Designing a minibinder against the glutamate mutase sigma subunit

The target is the glutamate mutase sigma subunit from Porphyromonas.

Target sequence: MESKKTTTGKASDITIVIGVIGADAHAVGNKIIDYALNDAGYHVINLGVMVSQEQYIEAAIETNADAILVSSMYGQGEIDCQGLRDKCNEAGLKGIPLFAGGNLVVGKQKFEDVLERFKKMGFDYVYPPGTPIETTIADIDKTFGIKR

Starting binder sequence: QDRILKFYRKVLKDIRDIIKELEELANNDEEDDDVKTLLSAFRYLERKFEKIIDSGEISEEDEDFAKEIKQDIEEMKEVIKDLKKKIKKEKKDQ

The two are predicted to dock like this:
Amino acid sequence: MESKKTTTGKASDITIVIGVIGADAHAVGNKIIDYALNDAGYHVINLGVMVSQEQYIEAAIETNADAILVSSMYGQGEIDCQGLRDKCNEAGLKGIPLFAGGNLVVGKQKFEDVLERFKKMGFDYVYPPGTPIETTIADIDKTFGIKR
Amino acid sequence: QDRILKFYRKVLKDIRDIIKELEELANNDEEDDDVKTLLSAFRYLERKFEKIIDSGEISEEDEDFAKEIKQDIEEMKEVIKDLKKKIKKEKKDQ
Repeated sequence: MESKKTTTGKASDITIVIGVIGADAHAVGNKIIDYALNDAGYHVINLGVMVSQEQYIEAAIETNADAILVSSMYGQGEIDCQGLRDKCNEAGLKGIPLFAGGNLVVGKQKFEDVLERFKKMGFDYVYPPGTPIETTIADIDKTFGIKR
Repeated sequence: QDRILKFYRKVLKDIRDIIKELEELANNDEEDDDVKTLLSAFRYLERKFEKIIDSGEISEEDEDFAKEIKQDIEEMKEVIKDLKKKIKKEKKDQ
């Protein structure tokens, strides 16, 4: 995988588009992620809730974003995320790191199975429910070569 | 500075109250994934606010965020009501 600019060493040079995909209206977790990423020094573009795939892509193009982080609640994430990698590729965002977290699937499922399906869809990082935000930040740091 | 720290302690109390409610939902033998996700997020807030209060160093960004979260805590009460209904329905269907 080719990531965009991994040699800067500064979080402030990295732009991340975030939001809650689909019809999910619960904003508080998204605001906490926004705050945590800003506190880590990243430049965050927060699209809010009920974000469409097209909105993530348009924002990423407009801002020259380095990554997209998708959040979901109520188990709708897998349905809403179908095709996002293909649309990114078609829009000129080939290889943009895609992160997914929150409550991605309905019902109790083995996370290994969820991870496999999301990886097949083209997501680079997929998190089980309850993953600490610090884990996600560490993965972003590693992806872009940020030293703390 | 004393007024700002008092405000932060007030917000921290609200965060802890939300965590307590989410923990109660989790302890009702439901490993609800929405509850897990929210609990993790609010525990991050708790750690962060404790750190800010302990350090006494409050940035403009920290203050703006604390004001925003204070307003959103009332929305969180509605989210918790919805989660309680969801879990109650799942118990009846089992």

All structures and binding effects here are model predictions, so experiments might show something different.

Q: What happens when binder alanine 41, in helix 2, is changed to leucine?

A: The swap is predicted to boost binding. Alanine meets only target Ile32, whereas leucine also reaches Gly29 and Ile33, probably filling a hydrophobic hollow. Leu41 enters the parent sequence, the design on which the next round builds.

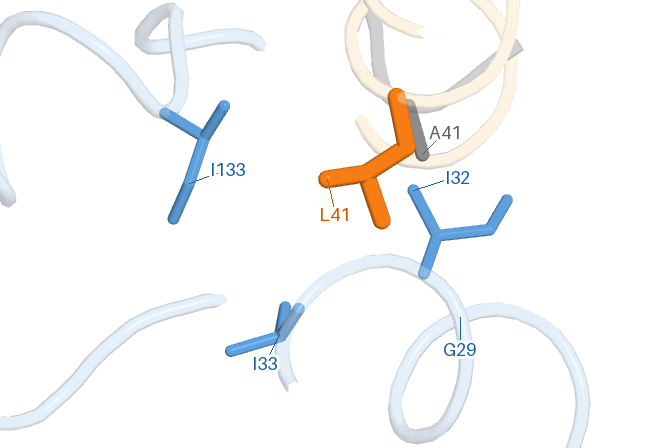
Alanine 41 to leucine, with the old side chain gray, the new one orange, and target Gly29, Ile32, Ile33 and Ile133 blue. Throughout, dashed lines are the polar contacts of just the one model drawn; a bond that most other predictions lack is treated as absent in the text.

Q: What about aspartate 34 to glutamine with tyrosine 44 to alanine, both in binder helix 2?

A: The predicted loss is large. Asp34 hydrogen-bonds to target Asn103 and the Tyr74 backbone, while glutamine bonds to the Met73 backbone instead. Tyr44 lies against target Ala36, Ile133 and Glu134, a surface alanine hardly reaches. Either swap could be responsible, and neither is kept.

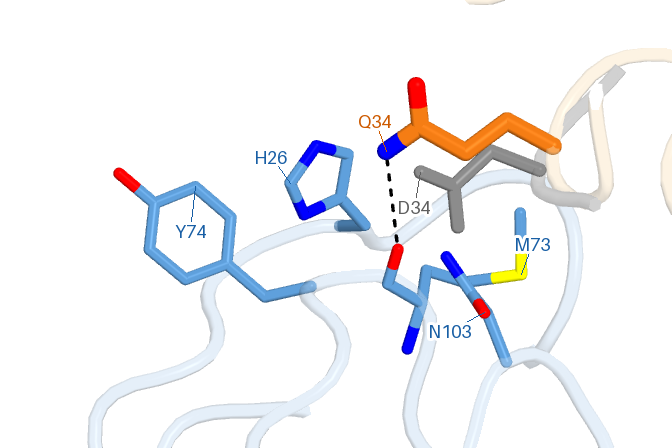
Aspartate 34 to glutamine, near target His26, Met73, Tyr74 and Asn103.

Q: How does binder leucine 45 to methionine fare, in the same helix?

A: It is predicted to diminish binding. Both side chains rest on target Ile32, so the contacts do not explain the difference. Leucine stays.

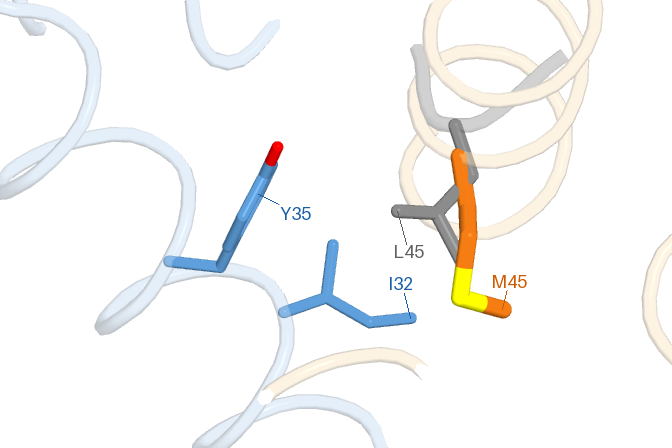
Leucine 45 to methionine, beside target Ile32 and Tyr35.

Q: What follows from aspartate 33 to glycine with tyrosine 44 to tryptophan, again in binder helix 2?

A: The modelled interface improves. Glycine gives up most of aspartate's contact with target Asn103 and Pro129. Tryptophan keeps tyrosine's partners and spreads onto target Ile32, Tyr35 and Asp39, while binder Thr37 gains hydrogen bonds to the backbone of target Gly102 and Gly130. The broader ring may help, or glycine may let the helix settle closer; the round cannot separate them. Both swaps carry forward.

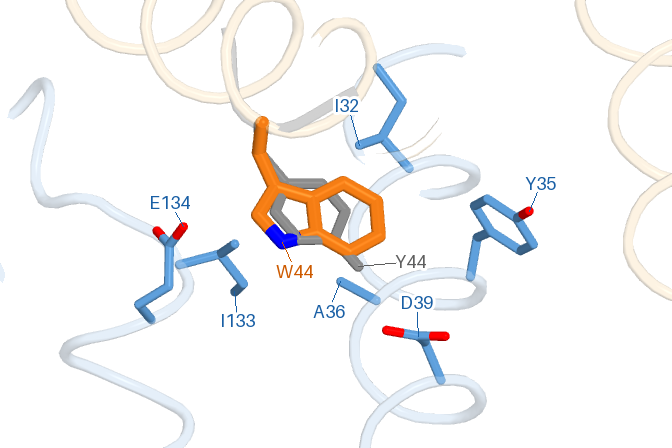
Tyrosine 44 to tryptophan, with target Ile32, Tyr35, Ala36, Asp39, Ile133 and Glu134.

Q: What does binder threonine 37 to valine do, one helical turn from Gly33?

A: Predicted binding is essentially unchanged. Valine is similar in shape but has no hydroxyl, so it loses those backbone hydrogen bonds and lies against target Gly102, Asn103 and Pro129. Packing may make up for the bonds. The parent sequence keeps threonine.

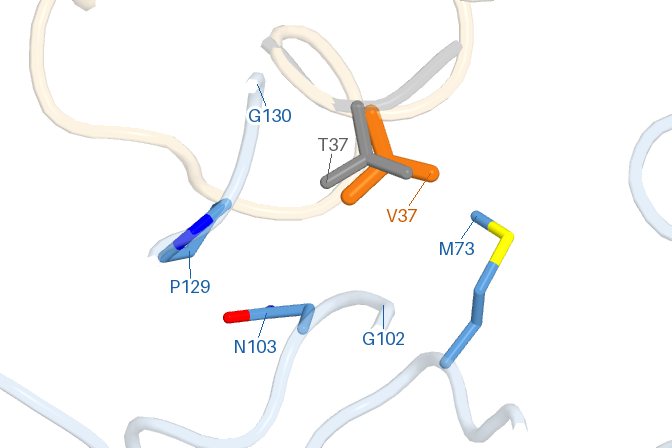
Threonine 37 to valine, among target Met73, Gly102, Asn103, Pro129 and Gly130.

Q: In binder helix 3, what comes of isoleucine 69 to valine with aspartate 72 to valine?

A: The pair is predicted to stabilize the complex. Ile69 only grazes target Val28, whereas Val69 meets target Tyr35. Val72 gives up aspartate's salt bridge to target Lys31 and sits against Lys31 and Tyr35, while binder Glu75 takes over the bridge. The likely benefit is nonpolar cover for the tyrosine ring with the lysine still paired, though neither swap can be credited alone. Both join the parent sequence.

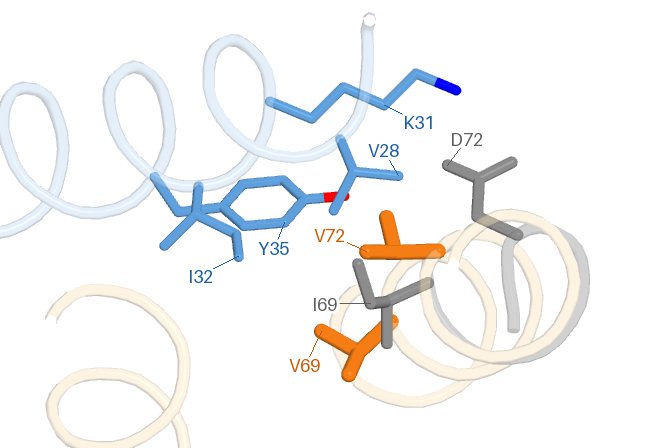
Isoleucine 69 to valine and aspartate 72 to valine, facing target Val28, Lys31, Ile32 and Tyr35.

Q: Suppose the binder takes aspartate 34 to glutamate in helix 2 and valine 79 to isoleucine in helix 3?

A: The modelled interface holds steady. The longer glutamate stays on target Met73 but trades its hydrogen bonds with Tyr74 and Asn103 for a bond to His26. Ile79 reaches target Val28, which valine only brushed, as binder Met76 loses that contact. These exchanges may cancel, and neither swap is retained.

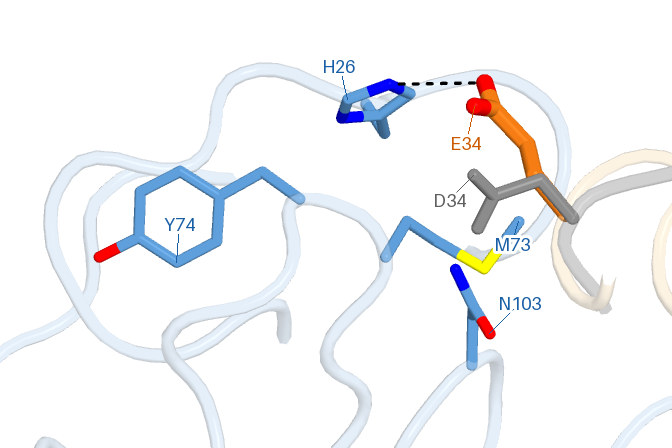
Aspartate 34 to glutamate, near target His26, Met73, Tyr74 and Asn103.

Q: What is the effect of binder glutamate 68 to glutamine, in helix 3?

A: There is no clear predicted change. Glutamate skims target Tyr35 and the neutral glutamine makes fuller contact, but neither the charge nor the contact seems to matter much. Glu68 remains.

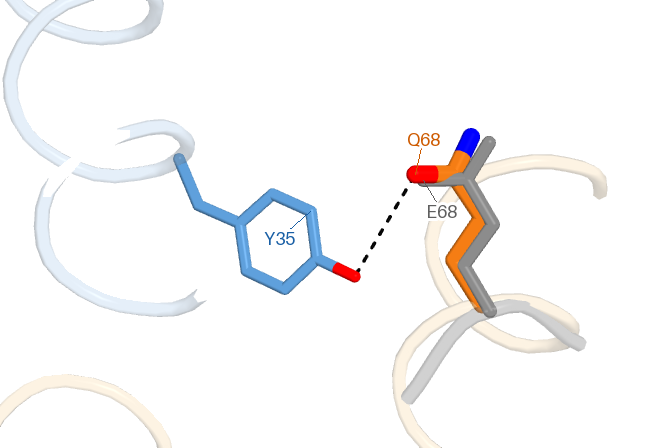
Glutamate 68 to glutamine, beside target Tyr35.

Q: And if glutamate 68 to glutamine comes with leucine 41 to isoleucine, in binder helix 2?

A: This is predicted to destabilize the complex greatly. Ile41 keeps target Gly29 and Ile32 but loses Ile33, and Gln68 has no lasting target contact. Since glutamine alone was neutral in the same parent sequence, isoleucine is the likely cause. It branches closer to the backbone than leucine and may fit the hollow poorly. Both swaps are dropped.

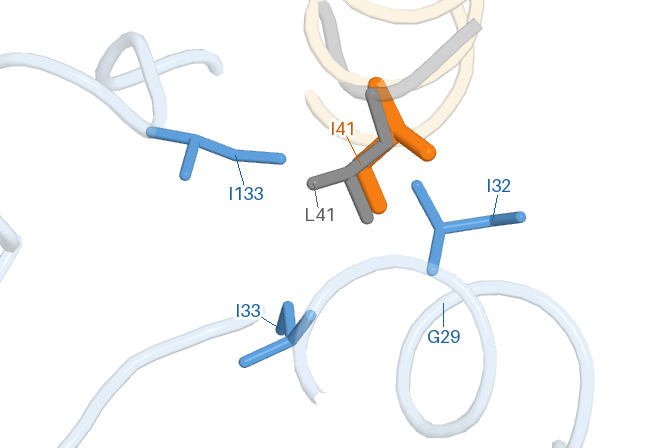
Leucine 41 to isoleucine, with target Gly29, Ile32, Ile33 and Ile133.

Q: How do phenylalanine 65 to isoleucine and valine 72 to leucine play out in binder helix 3?

A: Predicted binding stays about level. Ile65 touches target Tyr35 as phenylalanine did, suggesting that a ring is optional there. Leu72 keeps target Lys31 and exchanges Tyr35 for Val28 and Ile32. The parent sequence stands.

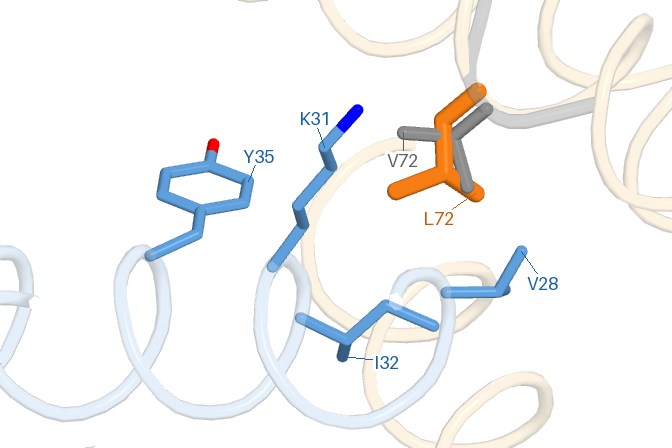
Valine 72 to leucine, facing target Val28, Lys31, Ile32 and Tyr35.

Q: What about binder leucine 38 to valine in helix 2, with valine 69 to tryptophan in helix 3?

A: The modelled interface deteriorates. The shorter Val38 loses target Met73 and only grazes Ala25. Trp69 adds target Lys31 and Ile32 to its contact with Tyr35, but binder Val72 loses its hold on that tyrosine. A gap at 38 or crowding at 69 could be the cause, and neither swap survives.

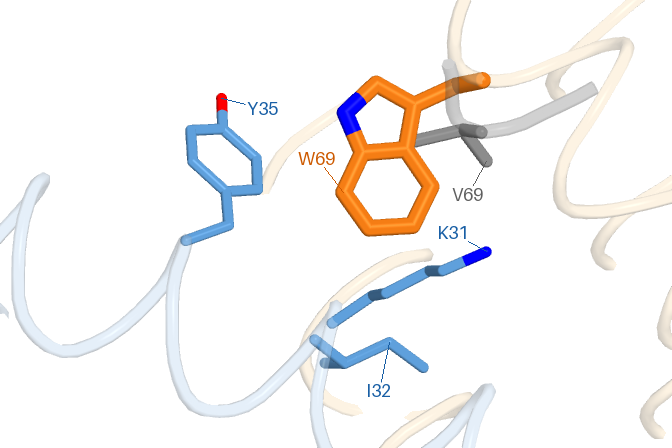
Valine 69 to tryptophan, against target Lys31, Ile32 and Tyr35.

Q: What results from phenylalanine 65 to arginine with glutamate 68 to glutamine, in binder helix 3?

A: Neither a gain nor a loss is predicted. Arginine lies against target Tyr35, its long chain perhaps standing in for the ring, while position 68 goes from a glancing contact to no stable one. Nothing carries forward.

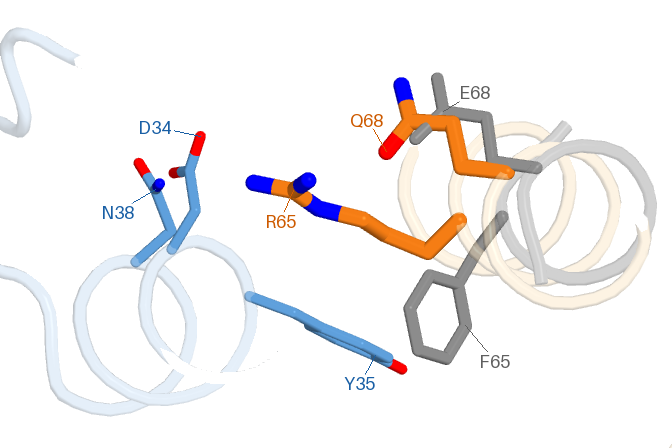
Phenylalanine 65 to arginine and glutamate 68 to glutamine, near target Asp34, Tyr35 and Asn38.

Q: Back in binder helix 2, what of aspartate 34 to threonine with threonine 37 to aspartate?

A: The complex is predicted to be about as stable as before. Thr34 still hydrogen-bonds to target Asn103 and switches its backbone partner from Tyr74 to Met73. Asp37 keeps the bond to the target Gly130 backbone and trades that of Gly102 for Asn103. These loops appear to accept several polar arrangements. The parent sequence is unaltered.

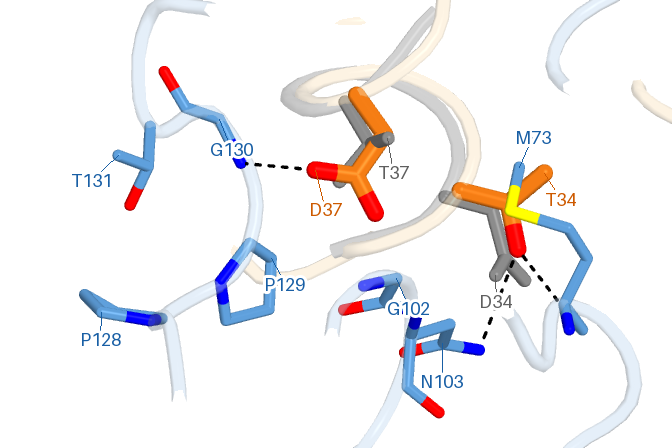
Aspartate 34 to threonine and threonine 37 to aspartate, among target Met73, Gly102, Asn103 and Pro128 through Thr131.

Q: What does binder threonine 37 to valine do now that the parent sequence has valines at 69 and 72?

A: Again the prediction hardly moves. Valine forfeits the backbone hydrogen bonds but nestles among target Met73, Gly102, Asn103 and Pro129, further suggesting that the hydroxyl is dispensable. Thr37 stays.

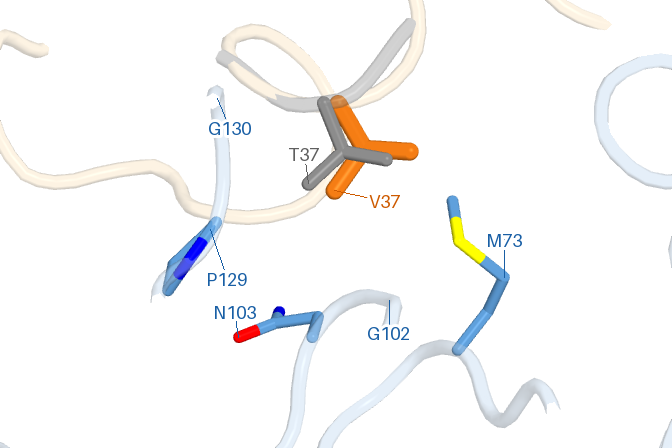
Threonine 37 to valine, with target Met73, Gly102, Asn103, Pro129 and Gly130.

Q: How does the binder respond to aspartate 34 to glutamine in helix 2, with leucine 83 to isoleucine in helix 3?

A: Predicted binding is much the same. Like glutamate earlier, Gln34 leaves target Tyr74 and Asn103, touches Met73 and hydrogen-bonds to His26. Ile83 loses leucine's faint contact with target Tyr74. Neither is adopted. The tolerance for glutamine hints that alanine at 44 drove the second round's predicted loss, although the parent sequence has since changed.

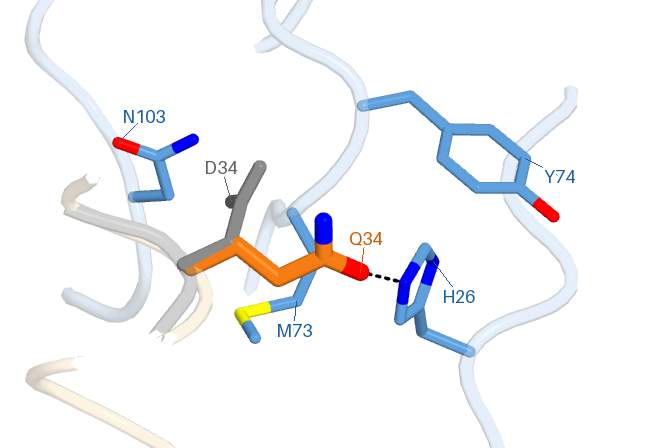
Aspartate 34 to glutamine, beside target His26, Met73, Tyr74 and Asn103.

Q: What happens with binder leucine 45 to glutamine, in helix 2?

A: The modelled interface is little affected. Glutamine only brushes target Ile32 and Tyr35, while binder Trp44 picks up contact with Ile32, perhaps compensating. Why methionine fared worse in an earlier parent sequence remains unclear. Leucine is retained.

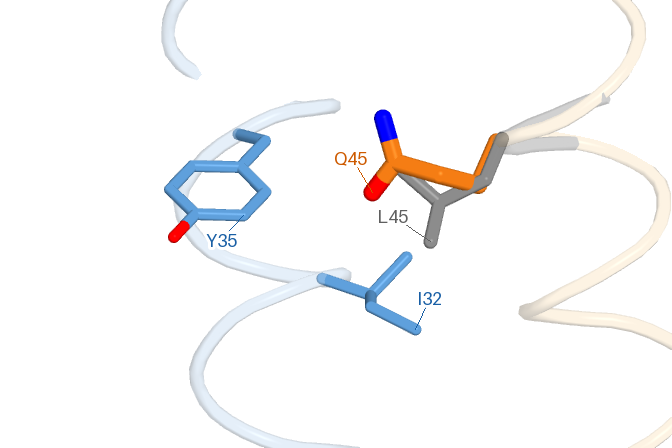
Leucine 45 to glutamine, near target Ile32 and Tyr35.

The best design overall comes from the sixth round and carries Gly33, Leu41, Trp44, Val69 and Val72. Its predicted gain over the start is large, and its interface is modelled with confidence.

Final binder sequence: QDRILKFYRKVLKDIRDIIKELEELANNDEEDGDVKTLLSLFRWLERKFEKIIDSGEISEEDEDFAKEVKQVIEEMKEVIKDLKKKIKKEKKDQ

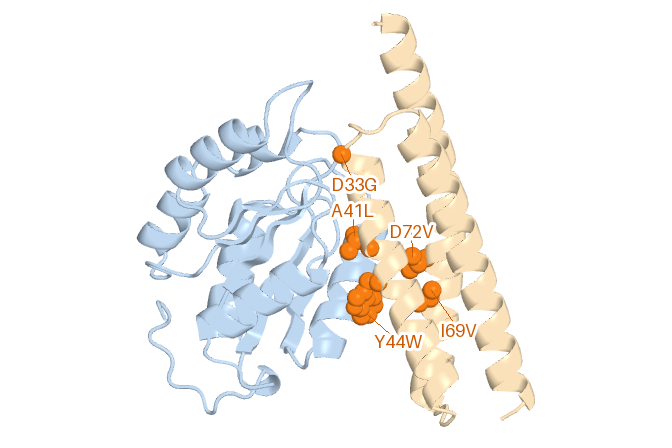
The final complex, with the target pale blue, the binder pale orange and the side chains that differ from the start as orange spheres.

What does this target want from a binder? The predictions favor nonpolar cover for the target helix running from Val28 to Asp39. The clearest preference is for leucine at binder position 41, reaching target Ile33. Paired swaps also support a large aromatic at 44, with glycine at 33, and valines at 69 and 72 against target Tyr35. Around this core, the model retains salt bridges from binder Arg47, Lys48 and Glu75 to target Glu134, Asp39 and Lys31, respectively, though none is tested directly.

Binder positions 34 and 37, which face the target's loops, accept several polar side chains, and 37 also takes valine. Positions 65 and 68 appear tolerant too. The predictions argue against alanine or isoleucine at 41, methionine at 45, valine at 38 combined with tryptophan at 69, and probably a small side chain at 44.